Side-chain replacements in a minibinder against CheY

The target is the chemotaxis protein CheY from Endozoicomonas, with the sequence: MGTASPPLVTILYAEDDEDIRSIVEITLQNFSDFRLIICNGGGEAIKMADKSSPDMVLLDVMMPDVDGITVLKALKQREDFQNVPIVLMTAKVQKHEIEQFKALGAIDVIVKPFDPITLADQLTAIWNQYHTGHHPG

The starting design is a 71-residue minibinder with the sequence: DIRRIFEIAVEIAKENDEEAMERIEYMKALLRMLENGGRFPDEDEDRLYRLFLRFLEKFFEEFVEFRRRRR

The two are predicted to dock like this:
Amino acid sequence: MGTASPPLVTILYAEDDEDIRSIVEITLQNFSDFRLIICNGGGEAIKMADKSSPDMVLLDVMMPDVDGITVLKALKQREDFQNVPIVLMTAKVQKHEIEQFKALGAIDVIVKPFDPITLADQLTAIWNQYHTGHHPG
Amino acid sequence: DIRRIFEIAVEIAKENDEEAMERIEYMKALLRMLENGGRFPDEDEDRLYRLFLRFLEKFFEEFVEFRRRRR
């Protein structure tokens, strides 16, 4: 019976800024039981996606090596990632840009600056919405 | 007095640019976590404090370079 959401356990997170990466690591480790696969850029995100089975992917958009949009497109072409929600994180963005990101396959967009204290709850809410009422299959 | 230094940084950021305000928002969150003392293991509190100081240092370094370029 699939009426309850499965647990969100493993998140693949890519962010090139070491300070922001550290904030997210410390807060999620202390405010959640998530297992984090932390990547320092888009190239590492693609490489680690080959080696893991994350429940959710969280991608900063602006990364100098491989940007988050390129990673999003690469992962969405894979059958093993068809049911893996991908969330983008981006600075100042207009509504039409958010809709473009969603049309490319992002389930949601988190606008920076975000509140690290509430990030775990925000990711859990996105996960639950994905599984309880809006999944097309 | 770290809170007082942070309040000075906030006023400087408001007068200069929106990118500086983004850094201020992360520092604000860090300060709230530090003021919630006892919530985190000691080593995580040390990491949060060092991160706050690093954000503050980068903030003032960027501000000083910005003003030198505008002379």
């Amino acid at each position: 019976m699939g009426t309850a959401s499965p647990p969100l356990v493993t998140i693949l997170y890519a962010e090139d800024d070491e300070d922001i990466r550290s904030i997210v690591e410390i807060t999620l480790q202390n405010f959640s039981d998530f297992r984090l696969i932390i990547c320092n850029g888009g190239g590492e995100a693609i490489k680690m996606a080959d080696k893991s089975s994350p429940d959710m992917v969280l991608l900063d958009v602006m990364m100098p090596d491989v940007d988050g949009i390129t990673v999003l497109k690469a992962l969405k072409q894979r059958e093993d990632f068809q049911n893996v929600p991908i969330v983008l994180m981006t600075a100042k963005v207009q509504k039409h840009e958010i809709e473009q990101f969603k049309a490319l396959g992002a389930i949601d967009v988190i606008v920076k600056p975000f509140d690290p204290i509430t990030l775990a709850d925000q990711l859990t809410a996105i996960w639950n919405q994905y599984h309880t009422g809006h999944h097309p299959g | 007095d770290i809170r007082r230094i942070f309040e000075i940084a906030v006023e400087i950021a408001k007068e200069n640019d929106e990118e500086a305000m983004e850094r201020i928002e992360y520092m604000k969150a860090l300060l709230r976590m530090l003021e919630n003392g006892g919530r985190f293991p000691d080593e995580d509190e040390d990491r949060l404090y060092r991160l706050f100081l690093r954000f503050l240092e980068k903030f003032f370094e960027e501000f000083v370079e910005f003003r030198r370029r505008r002379r």

The site on CheY combines a helical face, from Asp19 to Phe31, with loops carrying Ala91, Lys92 and Lys112 to Ile117. Ile20, Ile23, Ile26, Pro113, Phe114 and Pro116 provide nonpolar surface, bordered by the acidic Asp19, Glu25 and Asp115. The binder's second helix lies mainly along the loops, and its third along the helical face.

All structures and binding effects described here are computed, and none is measured. Replacements always refer to the binder, and each design is made from and compared with the current lead, initially the starting design.

1. Against the current lead, p.Tyr26Glu/p.Ala29Val is predicted to give a much poorer binder. In the lead, Tyr26 rests against target Ile20, Ile23, Pro113 and Phe114, and Ala29 against target Pro116. The variant has no reliable bound arrangement. Exchanging an aromatic ring for a charge beside nonpolar surface could be costly, but the two second-helix replacements cannot be judged separately here.

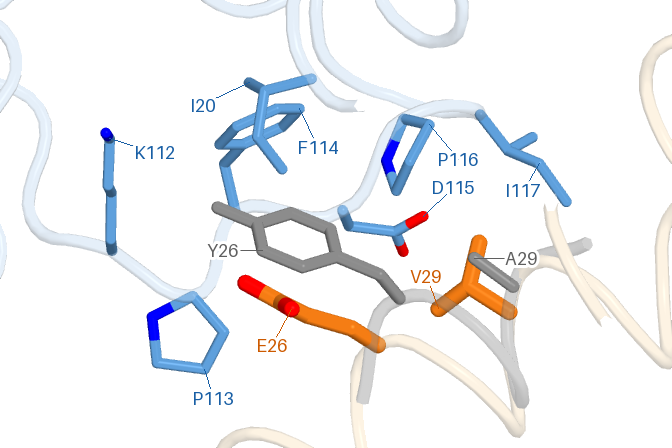
The p.Tyr26Glu/p.Ala29Val replacements near target Ile20, Pro113, Phe114 and Pro116, with old side chains in gray, new ones in orange and target residues in blue. Throughout, dashed lines are the polar contacts of just the one model drawn; a bond that most other predictions lack is treated as absent in the text.

2. With p.Glu22Tyr/p.Met33Leu/p.Gly38Ser/p.Leu53Tyr applied, predicted binding is enhanced, and this design becomes the current lead. On the second helix, Glu22 meets only target Pro113, whereas Tyr22 also reaches Ala91 and Lys112, plausibly because its ring offers a broader packing surface. Leu33 keeps the methionine's contact with target Ile117 and exchanges Thr27 for Phe31 and Pro116. Positions 38 and 53 make no persistent contact before or after. The gain belongs to the set as a whole.

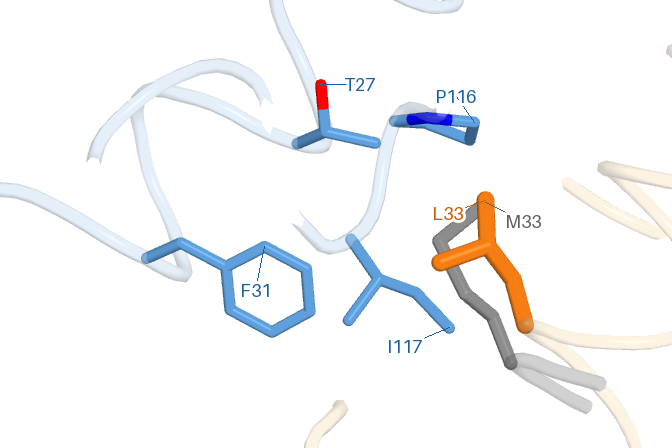
The p.Met33Leu replacement among target Thr27, Phe31, Pro116 and Ile117.

3. When placed in the current lead, p.Tyr26Phe/p.Leu33Ile/p.Arg39Gln/p.Asp44Tyr shifts predicted binding very unfavorably. No dependable complex emerges. Phe26 retains the ring that sits beside target Pro113 and Phe114, but Ile33 reshapes the side chain next to target Pro116. In the binder's loop, the arginine lying against target Phe31 is removed, and on the third helix a bulky ring displaces the aspartate that hydrogen-bonds to target Asn30. Any of these could contribute.

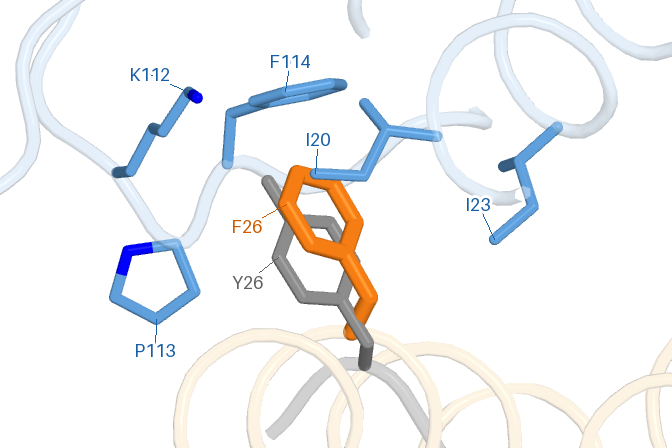
The p.Tyr26Phe replacement beside target Ile20, Ile23, Pro113 and Phe114.

4. The p.Leu33Ile/p.Arg47Tyr variant is expected to be far less able to bind the target, and its placement is uncertain. In the lead, Arg47 on the third helix forms a salt bridge with target Glu25 and leans on Ile26; tyrosine cannot supply that charge. Ile33, also present in design 3, branches closer to the backbone than leucine and may fit less well against target Phe31, Pro116 and Ile117. Neither explanation is isolated.

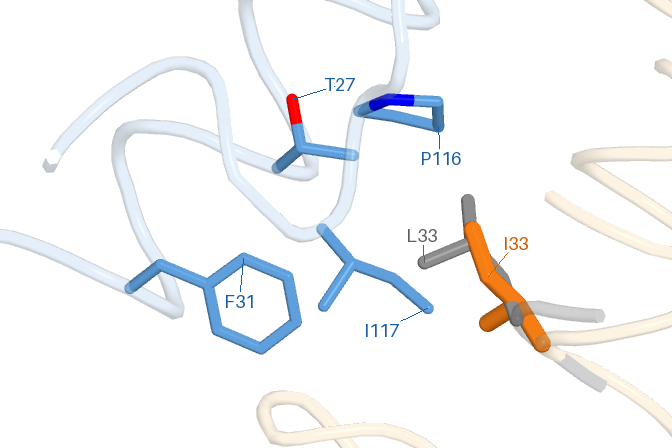
The p.Leu33Ile replacement, overlaid on the earlier design's pose, with target Thr27, Phe31, Pro116 and Ile117.

5. Against the current lead, p.Arg23Gln/p.Tyr26Glu/p.Leu30Ile/p.Arg32Lys is predicted to give a poorer binder. Glu26 lies against target Ile20 and Ile23 but lacks the tyrosine's contacts with Pro113 and Phe114. Ile30 still meets target Ile23, while Lys32 preserves the salt bridge to target Asp115 and the contact with Ile117, adding Pro116. Binder position 23 stays clear of the target, and binder Asn36 gains a contact with target Ile117. With so much retained, the contacts do not identify a clear cause.

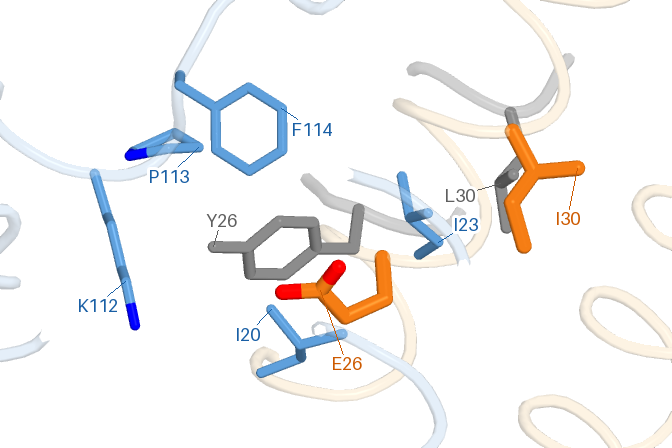
The p.Tyr26Glu/p.Leu30Ile replacements near target Ile20, Ile23, Pro113 and Phe114.

6. With p.Tyr26Leu/p.Arg54Met/p.Lys58Asn applied, computed binding is greatly reduced, and no well-defined complex results. Arg54 and Lys58, on the third helix, both form salt bridges with target Asp19 in the lead. Their neutral substitutes cannot complement that carboxylate in the same way, which is a plausible source of the loss. The simultaneous exchange of a ring for leucine beside target Ile20, Pro113 and Phe114 may also matter.

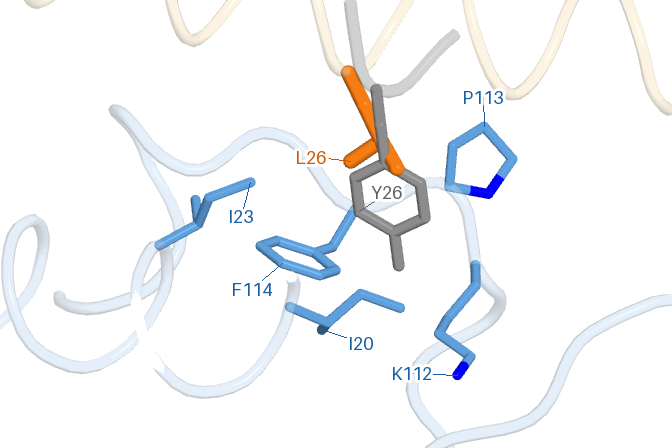
The p.Tyr26Leu replacement with target Ile20, Ile23, Pro113 and Phe114.

7. Introducing p.Asp44Tyr/p.Phe55Asp into the current lead moves predicted binding sharply in the unfavorable direction. The variant cannot be placed with confidence. In the lead, Phe55 covers target Asp19 and Ile23, so an aspartate would both remove nonpolar surface and bring like charges together. Tyr44 again replaces a small side chain that touches target Ile26 and hydrogen-bonds to Asn30, and may share responsibility.

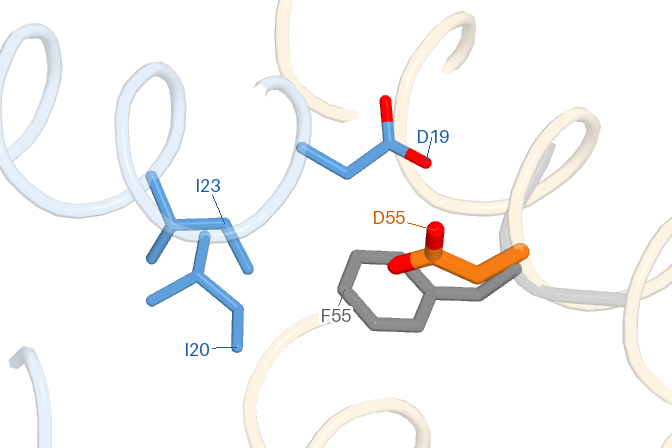
The p.Phe55Asp replacement, superimposed on the earlier design's pose, beside target Asp19, Ile20 and Ile23.

8. The p.Tyr26Arg/p.Pro41Ile variant is predicted to be much less able to bind, with no trustworthy bound arrangement. Arginine puts a long, positive side chain where tyrosine meets target Ile20, Pro113 and Phe114, with target Lys112 nearby. Pro41 only grazes target Asn30, but proline restricts the backbone, so its removal could disturb the loop leading into the third helix.

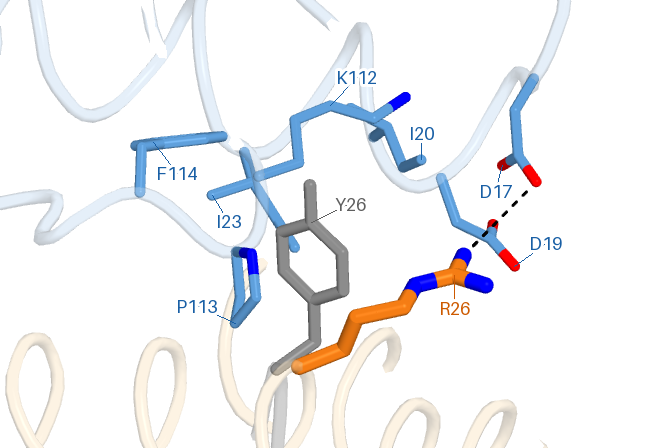
The p.Tyr26Arg replacement near target Asp19, Ile20, Lys112, Pro113 and Phe114.

9. Relative to the current lead, p.Arg23Leu/p.Asp44Lys/p.Arg54Glu/p.Phe55Asn is expected to give a far poorer binder. The complex is again poorly defined. Glu54 turns an attraction to target Asp19 into a likely repulsion, and Asn55 removes the ring against target Ile23. Lys44 reverses the charge of the residue that hydrogen-bonds to target Asn30, while binder Arg23 has no lasting contact to lose. As in design 6, disruption around target Asp19 is a reasonable suspect.

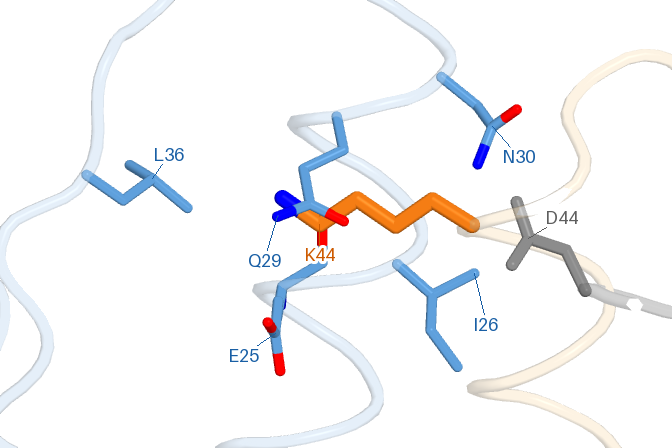
The p.Asp44Lys replacement, laid onto the earlier design's pose, with target Glu25, Ile26, Gln29 and Asn30.

10. With p.Glu18Leu/p.Leu30Gln/p.Leu48Ala applied, modelled binding is strongly reduced, and no reliable placement is found. Leu18 cannot form the glutamate's salt bridge with target Lys92. Gln30 presents a polar amide to target Ile23, and Ala48 shortens the side chain resting on target Ile26. Poorer coverage of these isoleucines would fit the result, although the lost charge pair is not tested separately.

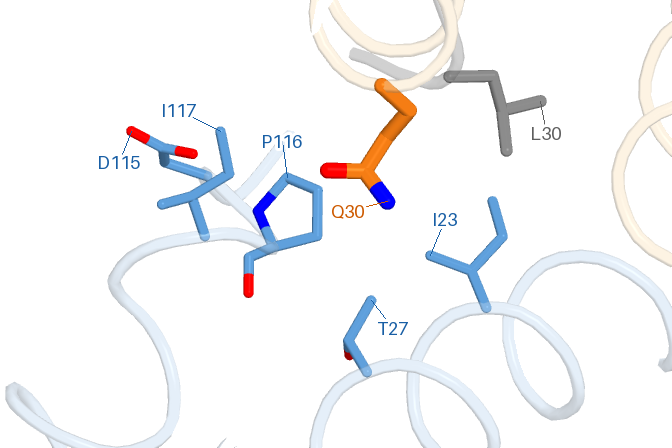
The p.Leu30Gln replacement, overlaid on the earlier design's pose, near target Ile23, Thr27 and Pro116.

11. Placed in the current lead, p.Tyr26Ile/p.Arg54Thr shifts predicted binding very unfavorably. Neither new residue keeps a stable contact. Ile26 of the binder fails to take over the tyrosine's packing against target Ile20, Pro113 and Phe114, and the short, neutral Thr54 gives up the salt bridge to target Asp19. Loss of Arg54 is shared with designs 6 and 9, which suggests, without proving, that this charge matters.

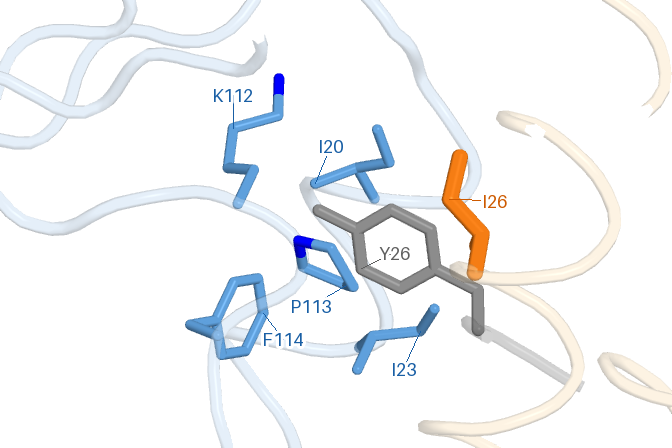
The p.Tyr26Ile replacement beside target Ile20, Ile23, Pro113 and Phe114.

12. The p.Tyr26Glu/p.Leu30Ile/p.Leu51Ile variant is predicted to be better able to bind the target, and becomes the current lead. Glu26 only brushes target Ile20 and Pro113, and Ile30 stays on target Ile23. On the third helix, Ile51 keeps target Asp19 but exchanges the leucine's contact with Ser22 for one with Ile23.

Elsewhere, binder Leu33 reaches target Ile26, Asn36 meets target Ile117, and the Ser38 backbone hydrogen-bonds to target Asn30. Binder Phe40, Asp44 and Lys58 lose their respective links to target Phe31, Asn30 and Asp19. Closer packing around target Ile23 may explain the gain. However, design 5, which shares Glu26 and Ile30, also differs at positions 23 and 32, so Ile51 cannot take sole credit. Tyr26 is evidently dispensable in this setting.

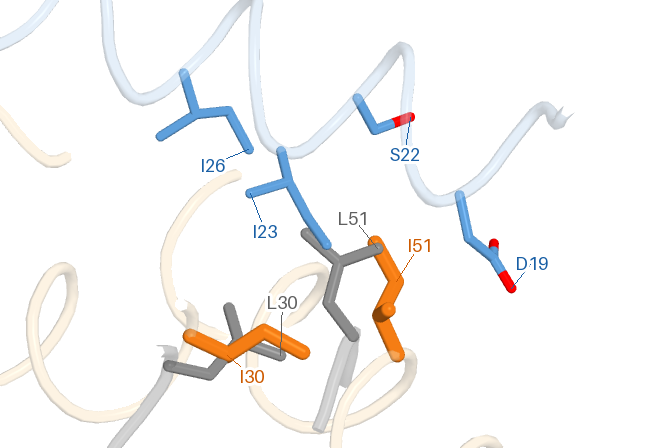
The p.Leu51Ile/p.Leu30Ile replacements with target Asp19, Ser22, Ile23 and Ile26.

13. Against the current lead, p.Ala29Val/p.Phe40Leu is predicted to give a better binder, and both replacements are carried forward. Val29 keeps the alanine's contact with target Pro116 and adds Phe114, perhaps filling space left by the departed Tyr26. In the loop, Leu40 only skims target Ile26 and Asn30, against which phenylalanine packs more fully. Notably, this new lead contains both replacements of design 1, so their predicted effect depends on the surrounding sequence.

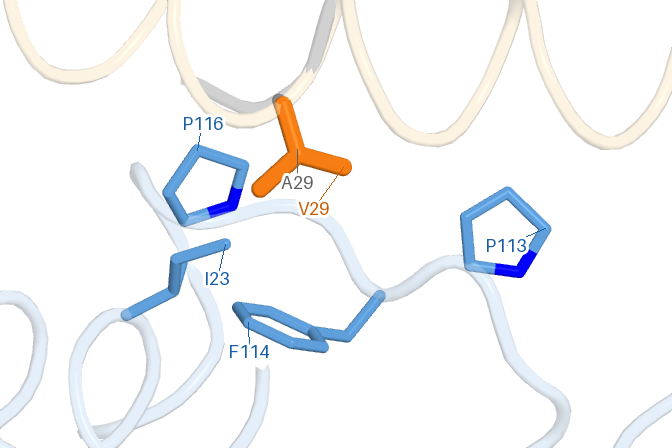
The p.Ala29Val replacement among target Ile23, Pro113, Phe114 and Pro116.

14. With p.Arg47Lys/p.Phe55Trp applied, predicted binding is roughly maintained, and the lead is unchanged. Arg47 hydrogen-bonds to target Ser22, pairs with Glu25 and rests on Ile26, whereas Lys47 makes only marginal contact with Ser22 and Ile26. Trp55 retains the phenylalanine's packing on target Asp19, Ile20 and Ile23 and adds a hydrogen bond to Asp19. A loss and a gain may cancel, or both may be minor.

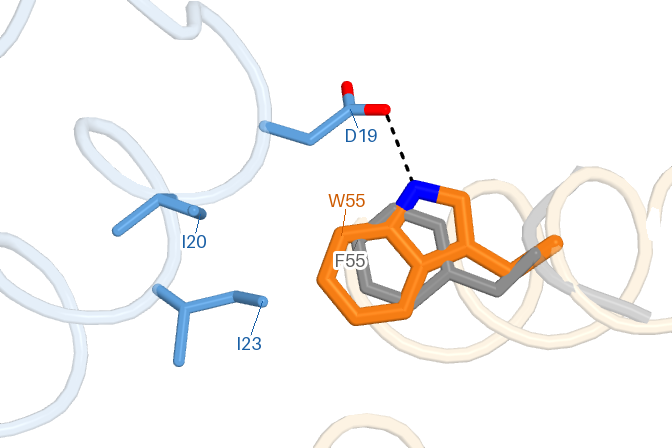
The p.Phe55Trp replacement beside target Asp19, Ile20 and Ile23.

15. Introducing p.Ile5Glu/p.Asp42Glu leaves computed binding about where it was, and the current lead is kept. Position 5 lies on the first helix and position 42 at the start of the third. Neither engages the target consistently before or after replacement, which fits the neutral result.

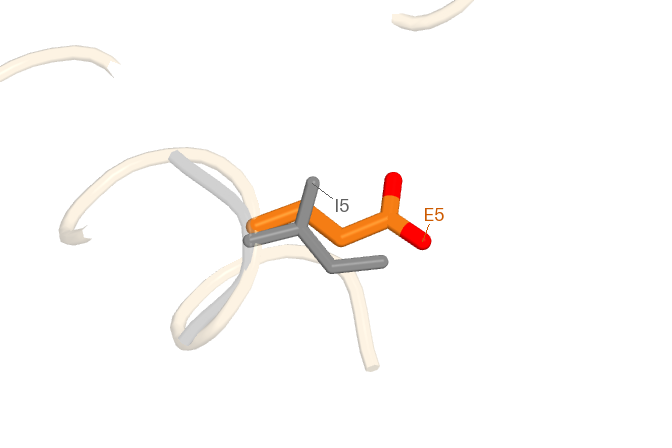
The p.Ile5Glu replacement, with no target residue close enough to be drawn.

16. The p.Lys14Glu/p.Glu62Asp variant is expected to be less able to bind the target. These positions, on the first and third helices, have no lasting target contact in either form. Nevertheless, binder Tyr22 loses its contact with target Pro113, while Arg32 gains one with target Pro116. An indirect effect on charge balance or helix stability is possible, but the contacts do not establish a cause.

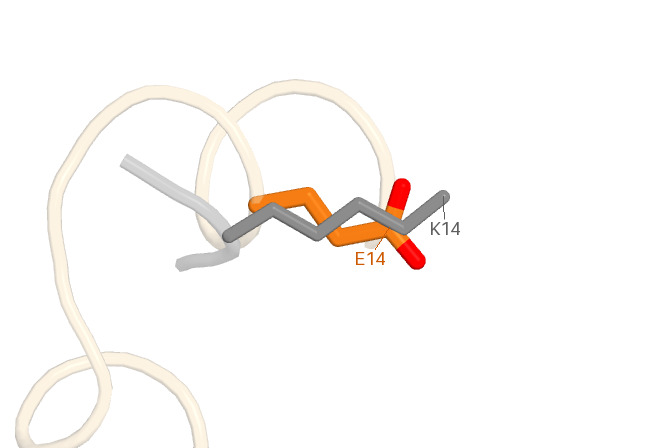
The p.Lys14Glu replacement, with no target residue near enough to appear.

17. Against the current lead, p.Glu25Lys/p.Glu26Val/p.Ser38Gly is predicted to give a much poorer binder. Lys25 still touches target Pro113, Val26 settles against target Ile20, and Gly38 loses the serine's faint contact with target Asn30. Binder Glu18 regains its salt bridge with target Lys92, but Phe55 loses target Ile23. Removing two negative charges and adding a positive one near target Lys112 may be unfavorable, though these modest contact changes do not account well for so large a decline.

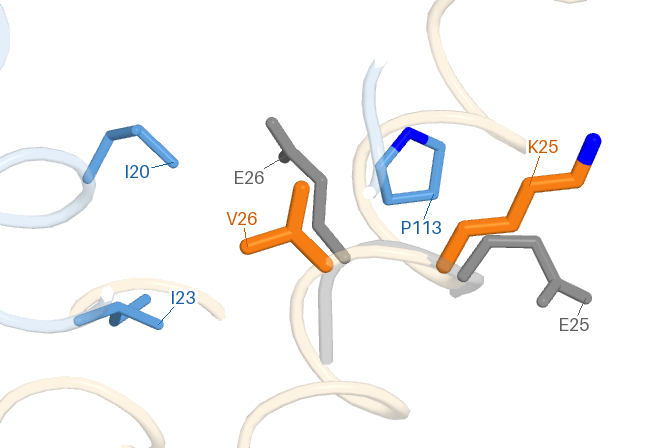
The p.Glu26Val/p.Glu25Lys replacements near target Ile20, Ile23 and Pro113.

The best design overall is design 13, which accumulates the replacements of designs 2, 12 and 13. It is predicted to bind far better than the starting design, with a confidently modelled interface. Its sequence is: DIRRIFEIAVEIAKENDEEAMYRIEEMKVILRLLENGSRLPDEDEDRLYRIFYRFLEKFFEEFVEFRRRRR

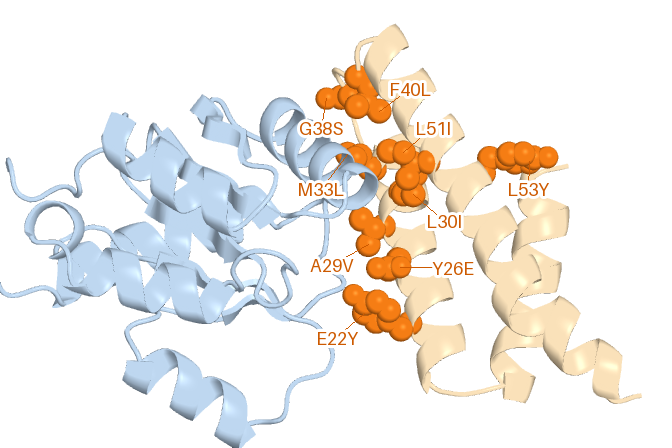
The whole final complex, with the target in pale blue, the binder in pale orange and side chains that differ from the start as orange spheres.

Taken together, the predictions favor nonpolar coverage of the target's helical face. Binder Ile30, Ile51 and Phe55 gather around target Ile23, while Leu33 and Leu48, joined by Asp44, meet target Ile26. Position 55 appears to suit an aromatic ring, with tryptophan tolerated alongside Lys47. Along the target's loops, the favored binder has Tyr22 against Ala91, Lys112 and Pro113, Glu25 against Pro113, a compact valine at 29 against Phe114 and Pro116, and Asn36 against Ile117. Around this core, the predictions favor positive side chains facing the target's acids: Arg54 for Asp19, Arg32 for Asp115 and, less strictly, Arg47 for Glu25.

The predictions disfavor designs that remove Arg54, put polar residues at 30 or 55, shorten Leu48, or introduce isoleucine at 33 or tyrosine or lysine at 44. Position 26 depends on context: tyrosine and glutamate each appear in leads, whereas every design with another residue there fares much worse. Because every replacement is tested in company, these preferences are best read as support for combinations of side chains.